Engineer: This site on glutathione S-transferase GstB from Rhodobacterales mixes aromatic side chains with arginines and exposed loop backbone, so a binder has to cover greasy surface while satisfying polar groups. We start from a 69-residue minibinder.

The target: MTPVLWGRKSSVNVQKVMWMLAEIGRAYERIDAGFTYGQVGTSTFSQMNPNRRVPVWQDGDFSLWESHAILRHLARSNGPVGYDAVADQWMEFVTSTLQPPFISVFYQTVRLPKETRNKDILEQQSDILNAALAVIESRLSTVDWLNGTEFSTAEIAMGPVMHRIFDIDWDRKDVPAIQRWLHRLRDRPAFQNCVMISYDELRGDLNGFTVTS

The starting binder: GIEEAIAETRATILRQLDAIAKSDNINAEQVIKWVKKLMKEAEKLKDKDPLALLEKLEKIKNMVQSLDV

A model of the two together, with the target as the first chain:
């Protein structure tokens, strides 16, 4: 039975899993879920993930939620995507330190309609996001890959978030080591296919399900 | 009936917004304002096309349930 990934393509957390699966060559089927696609409120979905969020990985009777837990589950000791304690450290940094301010900046620049945005929140959260970027910049100034040695789950967890950070219009500080690292990721076919995907449906100003009629 | 489904969906969205208002979400005020605007626009269909109203309210409900990026 072919494994199923539940989640809309426009979710950075779903993109992490899509990219991981492409890099390791694992076949799967993806079902849209979350945002206006629904599914997350059904009893079937909530039995797999009581937190009602995407992604969910379903492999027969086994199901797993939390994008980073799924990445760890898919990592193999001799696979093309490395996994070790230092990679895991950076995966935790993404969750605890990078994604929270990124989510707020994304809301205040993309997700919310312009008339509902708050520039003081944007300024505050931009400062926090730039501080998180400075930590990453310092690391990547001295190593090619976040764990110090190889392409790993740290890249998979951070790359989709960083792609968006560079793609949205906000007051980002100059971070040339991150930029060089991201350029190398963007040259990968799997990253192009799984991460470099339109998120226009998330833009509050584009009225993804008709707010102006 | 469809009127009952509309009322239930509307009530569910309002309960979701109340939960967001009580949460630690830094974007809560803006999200609530946005969702209320979407509901106000959808309600214009109430007498014209109740099925379309229900469909839009269901999409709003689904959105509020999953406010990830």
């Amino acid at each position: 039975m072919t494994p199923v990934l539940w989640g809309r393509k426009s979710s950075v957390n779903v993109q992490k899993v899509m990219w991981m699966l492409a890099e390791i060559g694992r076949a799967y089927e993806r079902i849209d879920a979350g945002f206006t696609y629904g599914q997350v409120g059904t009893s079937t979905f909530s039995q797999m993930n009581p937190n009602r969020r995407v992604p969910v990985w379903q492999d027969g009777d086994f199901s797993l939620w939390e994008s980073h837990a799924i990445l760890r589950h898919l990592a193999r000791s001799n696979g093309p995507v490395g996994y070790d304690a230092v990679a895991d450290q950076w995966m935790e940094f993404v969750t605890s330190t990078l994604q929270p301010p990124f989510i707020s900046v994304f809301y205040q620049t993309v997700r919310l309609p312009k008339e509902t945005r708050n520039k003081d929140i944007l300024e505050q959260q931009s400062d926090i996001l730039n501080a998180a970027l400075a930590v990453i910049e310092s690391r990547l100034s001295t190593v090619d890959w976040l764990n110090g040695t190889e392409f790993s789950t740290a890249e998979i967890a951070m790359g989709p978030v960083m792609h968006r950070i560079f793609d949205i219009d906000w007051d980002r500080k100059d971070v040339p080591a991150i930029q060089r690292w991201l350029h190398r990721l963007r040259d990968r076919p799997a990253f192009q296919n799984c991460v470099m995907i339109s998120y226009d449906e998330l833009r509050g100003d584009l009225n993804g399900f008709t707010v102006t009629s | 009936g469809i009127e009952e489904a509309i009322a239930e969906t509307r009530a569910t969205i309002l309960r979701q917004l109340d939960a967001i208002a009580k949460s630690d979400n830094i974007n809560a005020e803006q999200v609530i304002k946005w969702v209320k605007k979407l509901m106000k626009e959808a309600e214009k269909l109430k007498d014209k096309d109740p099925l379309a109203l229900l469909e839009k309210l269901e999409k709003i409900k689904n959105m509020v349930q999953s406010l990830d990026v």

Analyst: Every structure here is predicted, and every binding outcome is inferred from those models, not measured. Each candidate is compared with the parent, the best design so far. Residues belong to the binder unless I assign them to the target.

Engineer: What does p.Lys33Arg/p.Lys59Asn/p.Asp68Trp do?

Analyst: It is predicted to bind worse. In the parent, Lys33 hydrogen-bonds to the backbone of target Glu115, Lys59 rests against target Thr36 and Phe209, and Asp68, in the C-terminal tail, pairs with target Arg8. Tryptophan cannot keep that salt bridge, but the candidate has no reliable placement, so the cause stays open.

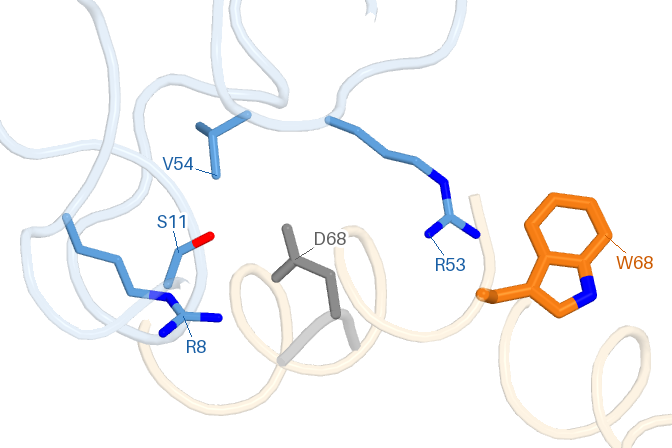
The p.Asp68Trp change laid onto the parent's pose, with the old side chain gray, the new one orange, and target Arg8, Ser11, Arg53 and Val54 blue. In every panel, a dashed line is a polar contact in that particular model; a bond that most other predictions lack is treated as absent in the text.

Engineer: And p.Asn27Leu/p.Val31Tyr/p.Trp34Thr, all in helix 2?

Analyst: That is computed to be unfavorable. The parent's Asn27 hydrogen-bonds to target Gln108, Val31 touches target Tyr107, and Trp34 covers target Arg111, Leu112 and Pro113. Losing the amide and the broad ring could both matter, though the new pose is too uncertain to tell.

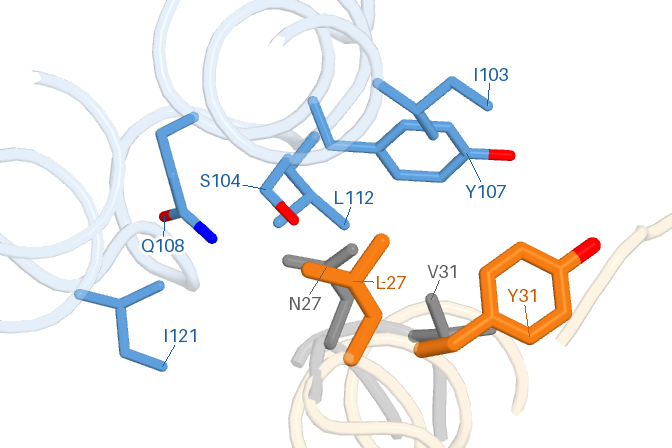
The p.Asn27Leu/p.Val31Tyr changes beside target Ser104, Tyr107 and Gln108.

Engineer: What about p.Asn27Asp/p.Gln30Ser/p.Trp34Arg?

Analyst: It is expected to hurt. Serine shortens Gln30, which lies against target Leu112, Thr116 and Arg117, and Arg34 may bring positive charge near target Arg111. With no trustworthy pose, I cannot single out one change.

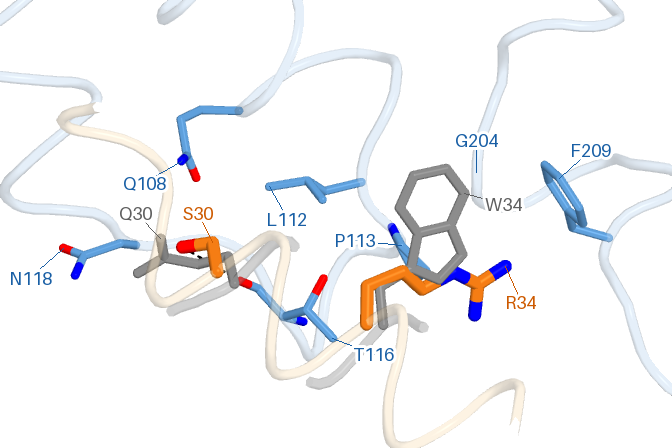
The p.Gln30Ser/p.Trp34Arg changes near target Leu112, Pro113 and Thr116.

Engineer: How does p.Leu67Gly fare in the tail?

Analyst: Predicted binding is about the same, and the parent stays. Leu67 makes a backbone hydrogen bond to target Tyr107, which glycine only grazes. Ser66 gains a bond to the backbone of target Phe35, perhaps offsetting the contacts that Ile60 and Val69 lose with target Phe209 and Arg164, respectively.

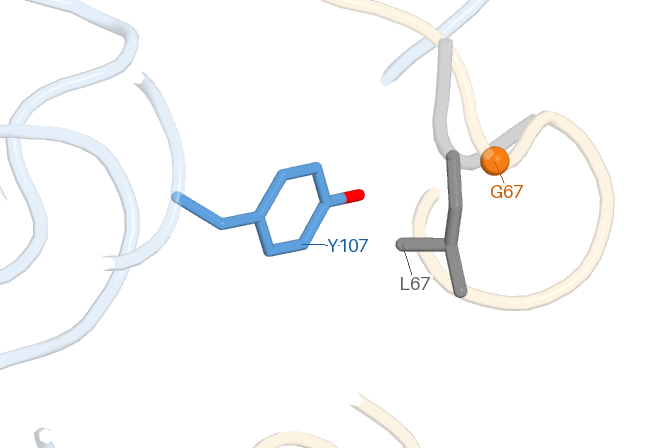
The p.Leu67Gly change beside target Tyr107.

Engineer: What happens with p.Lys33Leu/p.Lys56Tyr/p.Val64Phe?

Analyst: The modelled interface improves greatly, and this becomes the parent. In helix 3, Tyr56 settles against target Phe209, which lysine hardly reached, while Phe64 has no steady target contact. Leu33 gives up the hydrogen bond to target Glu115. Elsewhere, Trp34 gains target Gly204, and Glu41 reaches target Phe209 and Thr210. Aromatic packing by Tyr56 is a plausible contributor, but the three changes share the credit.

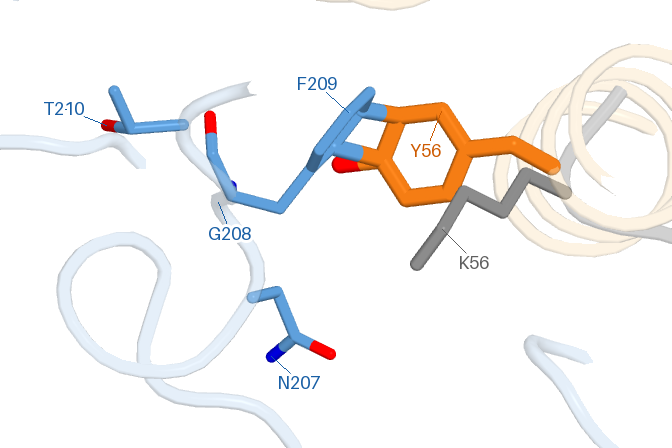
The p.Lys56Tyr change near target Phe209 and Thr210.

Engineer: On that parent, what of p.Glu58Arg/p.Met63Asp/p.Leu67Gln?

Analyst: The modelled interface deteriorates. Position 58 makes no steady target contact either way. Met63 lies against target Phe35, Thr36 and Asn207; Asp63 meets target Phe35 and Phe209 and bonds through its backbone to target Arg111. Gln67 adds a hydrogen bond to target Tyr107, while Glu41 loses its hold on target residues 209 to 211. These mixed shifts give no clear explanation.

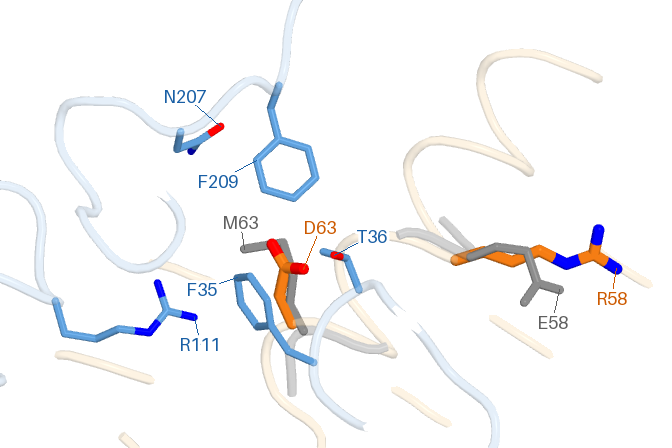
The p.Glu58Arg/p.Met63Asp changes with target Phe35, Thr36, Arg111 and Phe209.

Engineer: And p.Met63Asp alone?

Analyst: It is predicted to bind better and is carried forward. Asp63, late in helix 3, keeps only target Phe35 among methionine's partners. However, Gln65 gains a hydrogen bond to the backbone of target Arg52, and the Asp68 backbone bonds to target Arg8. A short acid may suit this arginine-rich region and let the tail settle. The previous setback therefore seems to involve Arg58, Gln67 or the combination.

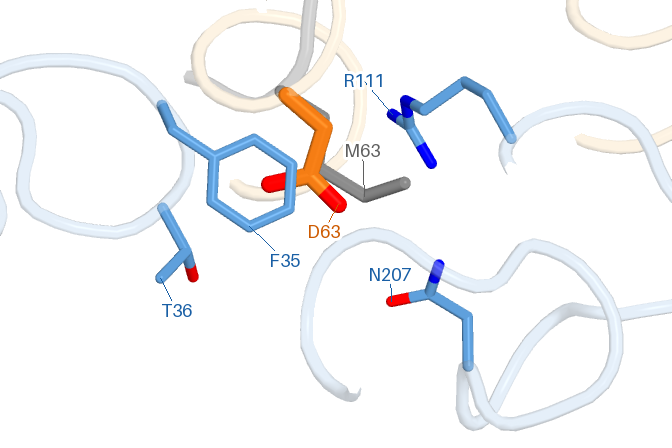
The p.Met63Asp change near target Phe35, Thr36, Arg111 and Asn207.

Engineer: What does p.Gln30Asn do?

Analyst: It is computed to be roughly neutral, so Gln30 stays. The shorter amide still touches target Leu112 and adds hydrogen bonds to target Gln108 and the backbone of target Thr116. Those bonds may merely repay the cost of displacing water.

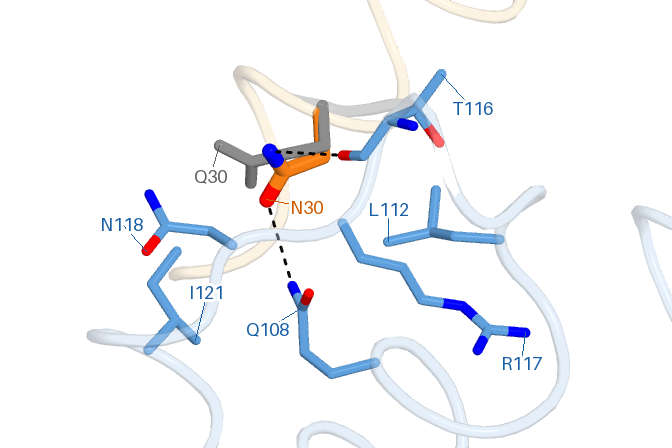
The p.Gln30Asn change among target Gln108, Leu112 and Thr116.

Engineer: And p.Ile60Phe, in helix 3?

Analyst: It is expected to hurt badly. Ile60 has no steady target contact in this parent, whereas phenylalanine reaches target Phe209. Meanwhile Gln65 loses target Val40 and Arg52, and Asp68 loses its backbone bond to target Arg8. The added bulk may shift the binder, gaining local packing at the tail's expense.

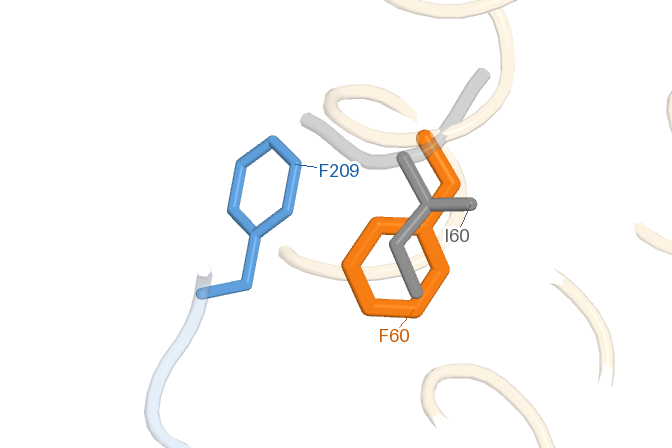
The p.Ile60Phe change beside target Phe209.

Engineer: How about exchanging aromatics with p.Trp34Tyr?

Analyst: The modelled interface deteriorates sharply. Tryptophan spans target Arg111, Leu112, Pro113 and Gly204, while tyrosine reaches only target Pro113 and Thr116. Gln30 also leaves target Leu112, and Gln65 loses target Arg52. This patch appears to need the breadth of the indole ring.

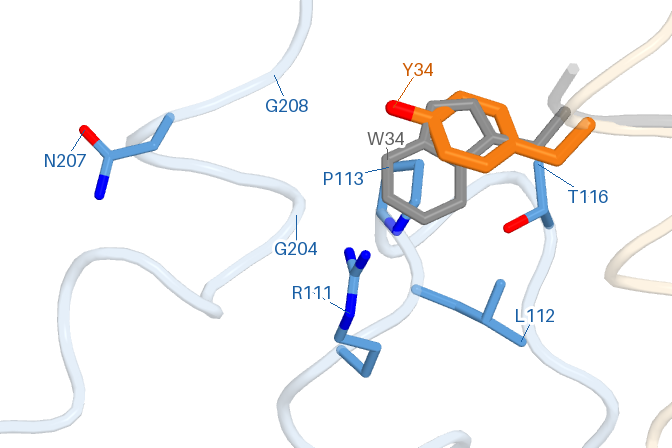
The p.Trp34Tyr change with target Arg111, Leu112, Pro113 and Gly204.

Engineer: What comes of p.Asn27Asp/p.Lys59Ala/p.Ile60Phe?

Analyst: It is predicted to bind far worse. Asp27 keeps the hydrogen bonds to target Ser104 and Gln108 but slips off target Tyr107. Ala59 largely releases target Phe209 as Phe60 takes it up. Gln65 again loses its contacts, and Leu67 loses its bond to target Tyr107. Phe60 is the likeliest cause, given its effect alone.

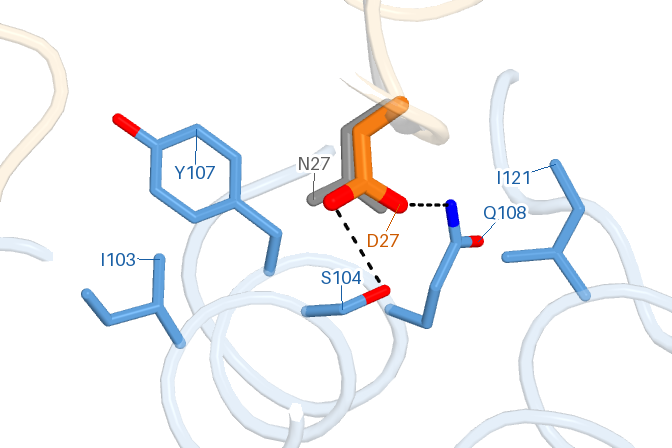
The p.Asn27Asp change near target Ser104, Tyr107 and Gln108.

Engineer: And p.Asn62Asp?

Analyst: That is computed to be strongly unfavorable. Asn62, in helix 3, sits against target Thr36, while aspartate only brushes target Phe35 and Gly38. The two are nearly the same size, so I suspect the cost of placing an unpaired charge against this loop.

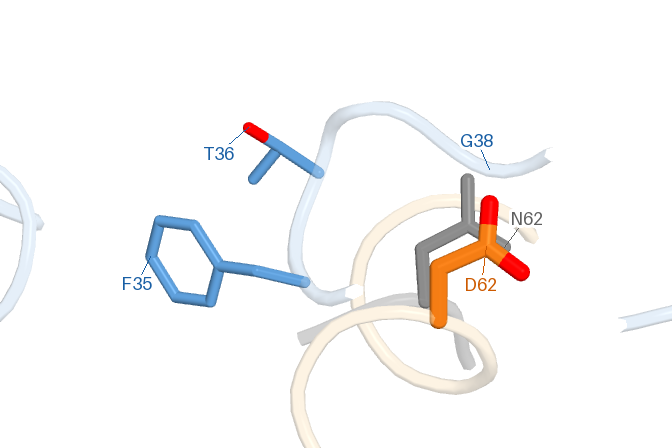
The p.Asn62Asp change beside target Phe35, Thr36 and Gly38.

Engineer: What about p.Trp34Tyr/p.Lys59Ala/p.Ile60Phe?

Analyst: It is expected to hurt severely. The candidate cannot be placed with confidence, so its contacts are unknown. It combines two changes that are each unfavorable alone and removes the Lys59 side chain that rests on target Phe209.

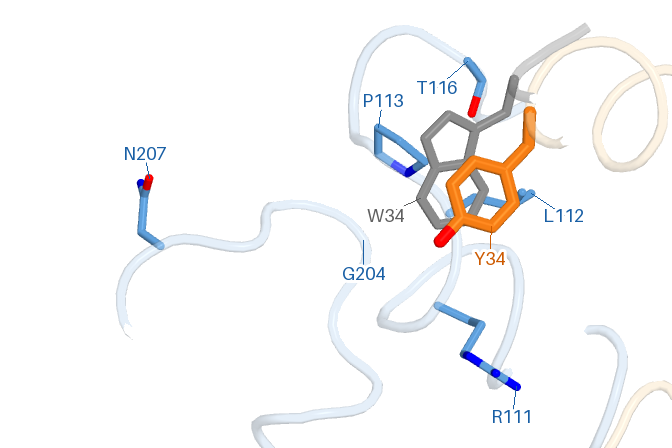
The p.Trp34Tyr change near target Arg111, Leu112 and Pro113.

Engineer: How does p.Leu67His compare?

Analyst: It is predicted to bind much worse. Leu67 now lies against target Tyr107 as well as bonding to it through the backbone, and histidine scarcely reaches it. Gln65 loses target Arg52, and Asp68 loses its salt bridge to target Arg53. Leucine's nonpolar fit may brace the neighboring tail residues.

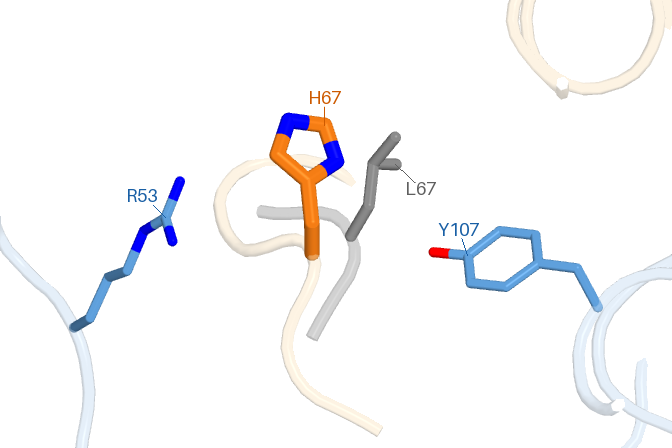
The p.Leu67His change with target Arg53 and Tyr107.

Engineer: And p.Asn27Asp by itself?

Analyst: It is computed to be favorable and joins the parent. Like asparagine, Asp27 hydrogen-bonds to target Ser104 and Gln108 and touches target Tyr107. Elsewhere, Gln30 reaches target Asn118, Lys37 pairs with target Glu115, and Asp63 bonds to the backbone of target Thr36. A carboxylate may accept stronger hydrogen bonds, though the unchanged local contacts cannot establish that. Its companions in earlier candidates probably masked any benefit.

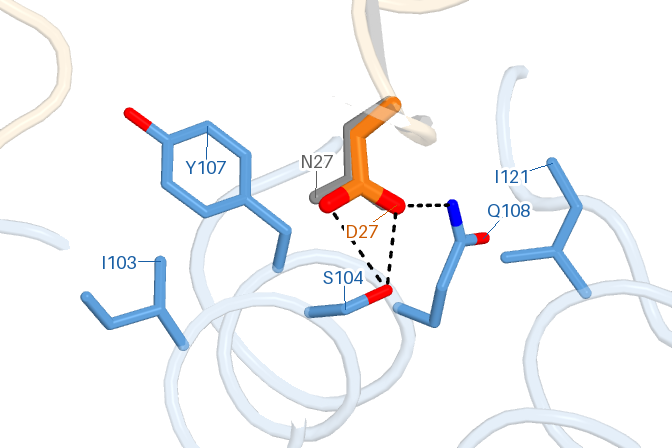
The p.Asn27Asp change among target Ile103, Ser104, Tyr107 and Gln108.

Engineer: What does p.Asp68Pro do?

Analyst: The modelled interface deteriorates markedly. Asp68 offers a backbone hydrogen bond to target Arg8 and a salt bridge to target Arg53, and proline makes neither. Val69 also loses its backbone pairing with target Val12. Proline removes the charge and restricts the backbone, and both effects may contribute.

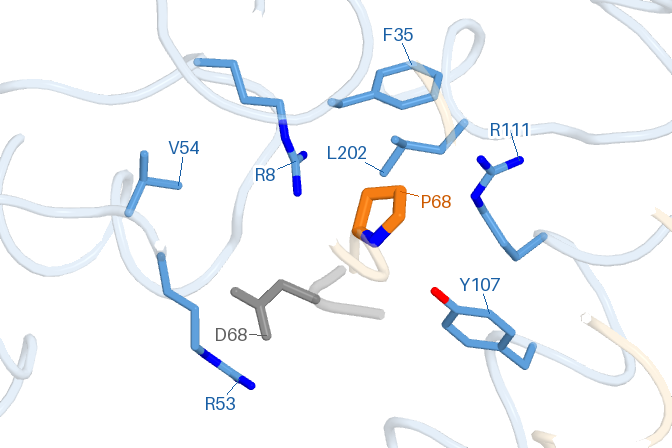
The p.Asp68Pro change near target Arg8, Arg53, Tyr107 and Arg111.

Engineer: And p.Val69Ala, at the C-terminus?

Analyst: That is expected to hurt. Valine nestles among target Phe102, Ile103, Phe106 and Tyr107. Alanine keeps the phenylalanines and the backbone bond to target Arg164, but loses the other packing and the pairing with target Val12. Asp68 also switches partners. A methyl group probably underfills this pocket.

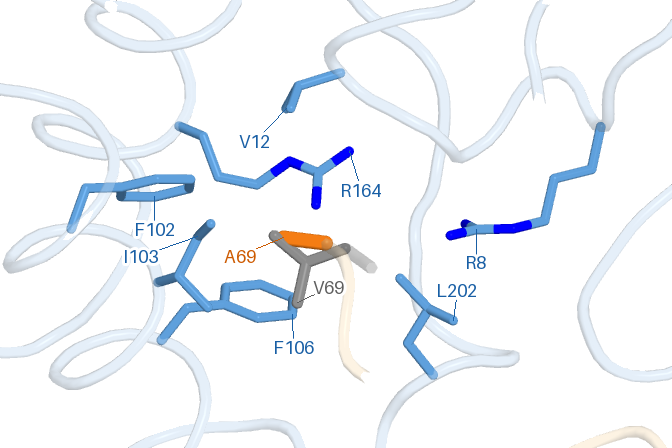
The p.Val69Ala change among target Val12, Phe102, Ile103 and Phe106.

Engineer: What does p.Leu67Gly do on the present parent?

Analyst: Here it is predicted to bind far worse. Glycine gives up both packing and backbone bonding with target Tyr107, while Asp63, Gln65 and Asp68 lose polar links to target Thr36, Arg52 and Arg53. The same change is neutral in the starting design, which suggests that flexibility becomes costly once this network exists.

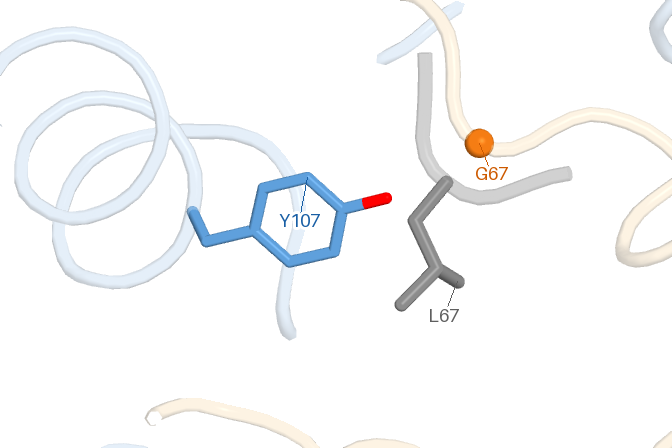
The p.Leu67Gly change next to target Tyr107.

Engineer: Which design comes out best overall?

Analyst: The one carrying p.Asn27Asp/p.Lys33Leu/p.Lys56Tyr/p.Met63Asp/p.Val64Phe. It is predicted to bind far better than the start, with a confidently modelled interface.

Its sequence: GIEEAIAETRATILRQLDAIAKSDNIDAEQVILWVKKLMKEAEKLKDKDPLALLEYLEKIKNDFQSLDV

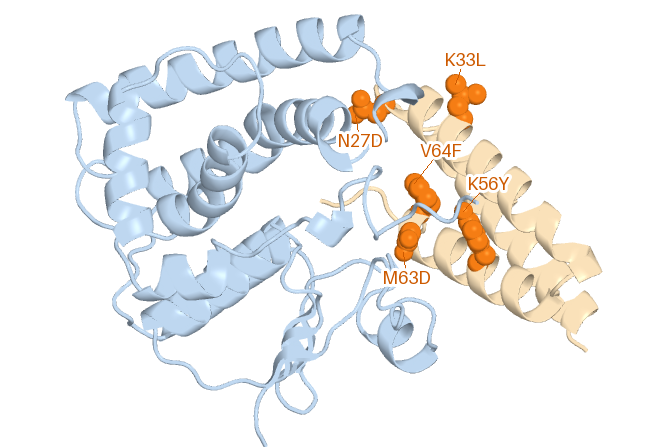
The whole final complex, with the target pale blue, the binder pale orange and side chains that differ from the start as orange spheres.

Engineer: So what does this target want from a binder?

Analyst: In helix 2, the predictions favor Asp27 accepting hydrogen bonds from target Ser104 and Gln108, and the broad Trp34 ring across target residues 111 to 113. In helix 3, they favor a neutral Asn62 and a short, acidic Asp63 by the target's Phe35 loop. Leu33, Tyr56 and Phe64 are supported only as a set, with Tyr56 ending up against target Val211 and Phe64 against target Phe209.

In the tail, they favor nonpolar Leu67 on target Tyr107, acidic Asp68 by target Arg8 and Arg53, and branched Val69 in the aromatic pocket, with Gln65 still reaching the backbone of target Arg52. They disfavor a smaller ring at 34, phenylalanine at 60, an acid at 62, glycine or histidine at 67 in the refined tail, proline at 68 and alanine at 69. Added local contact is not expected to help when it displaces the tail.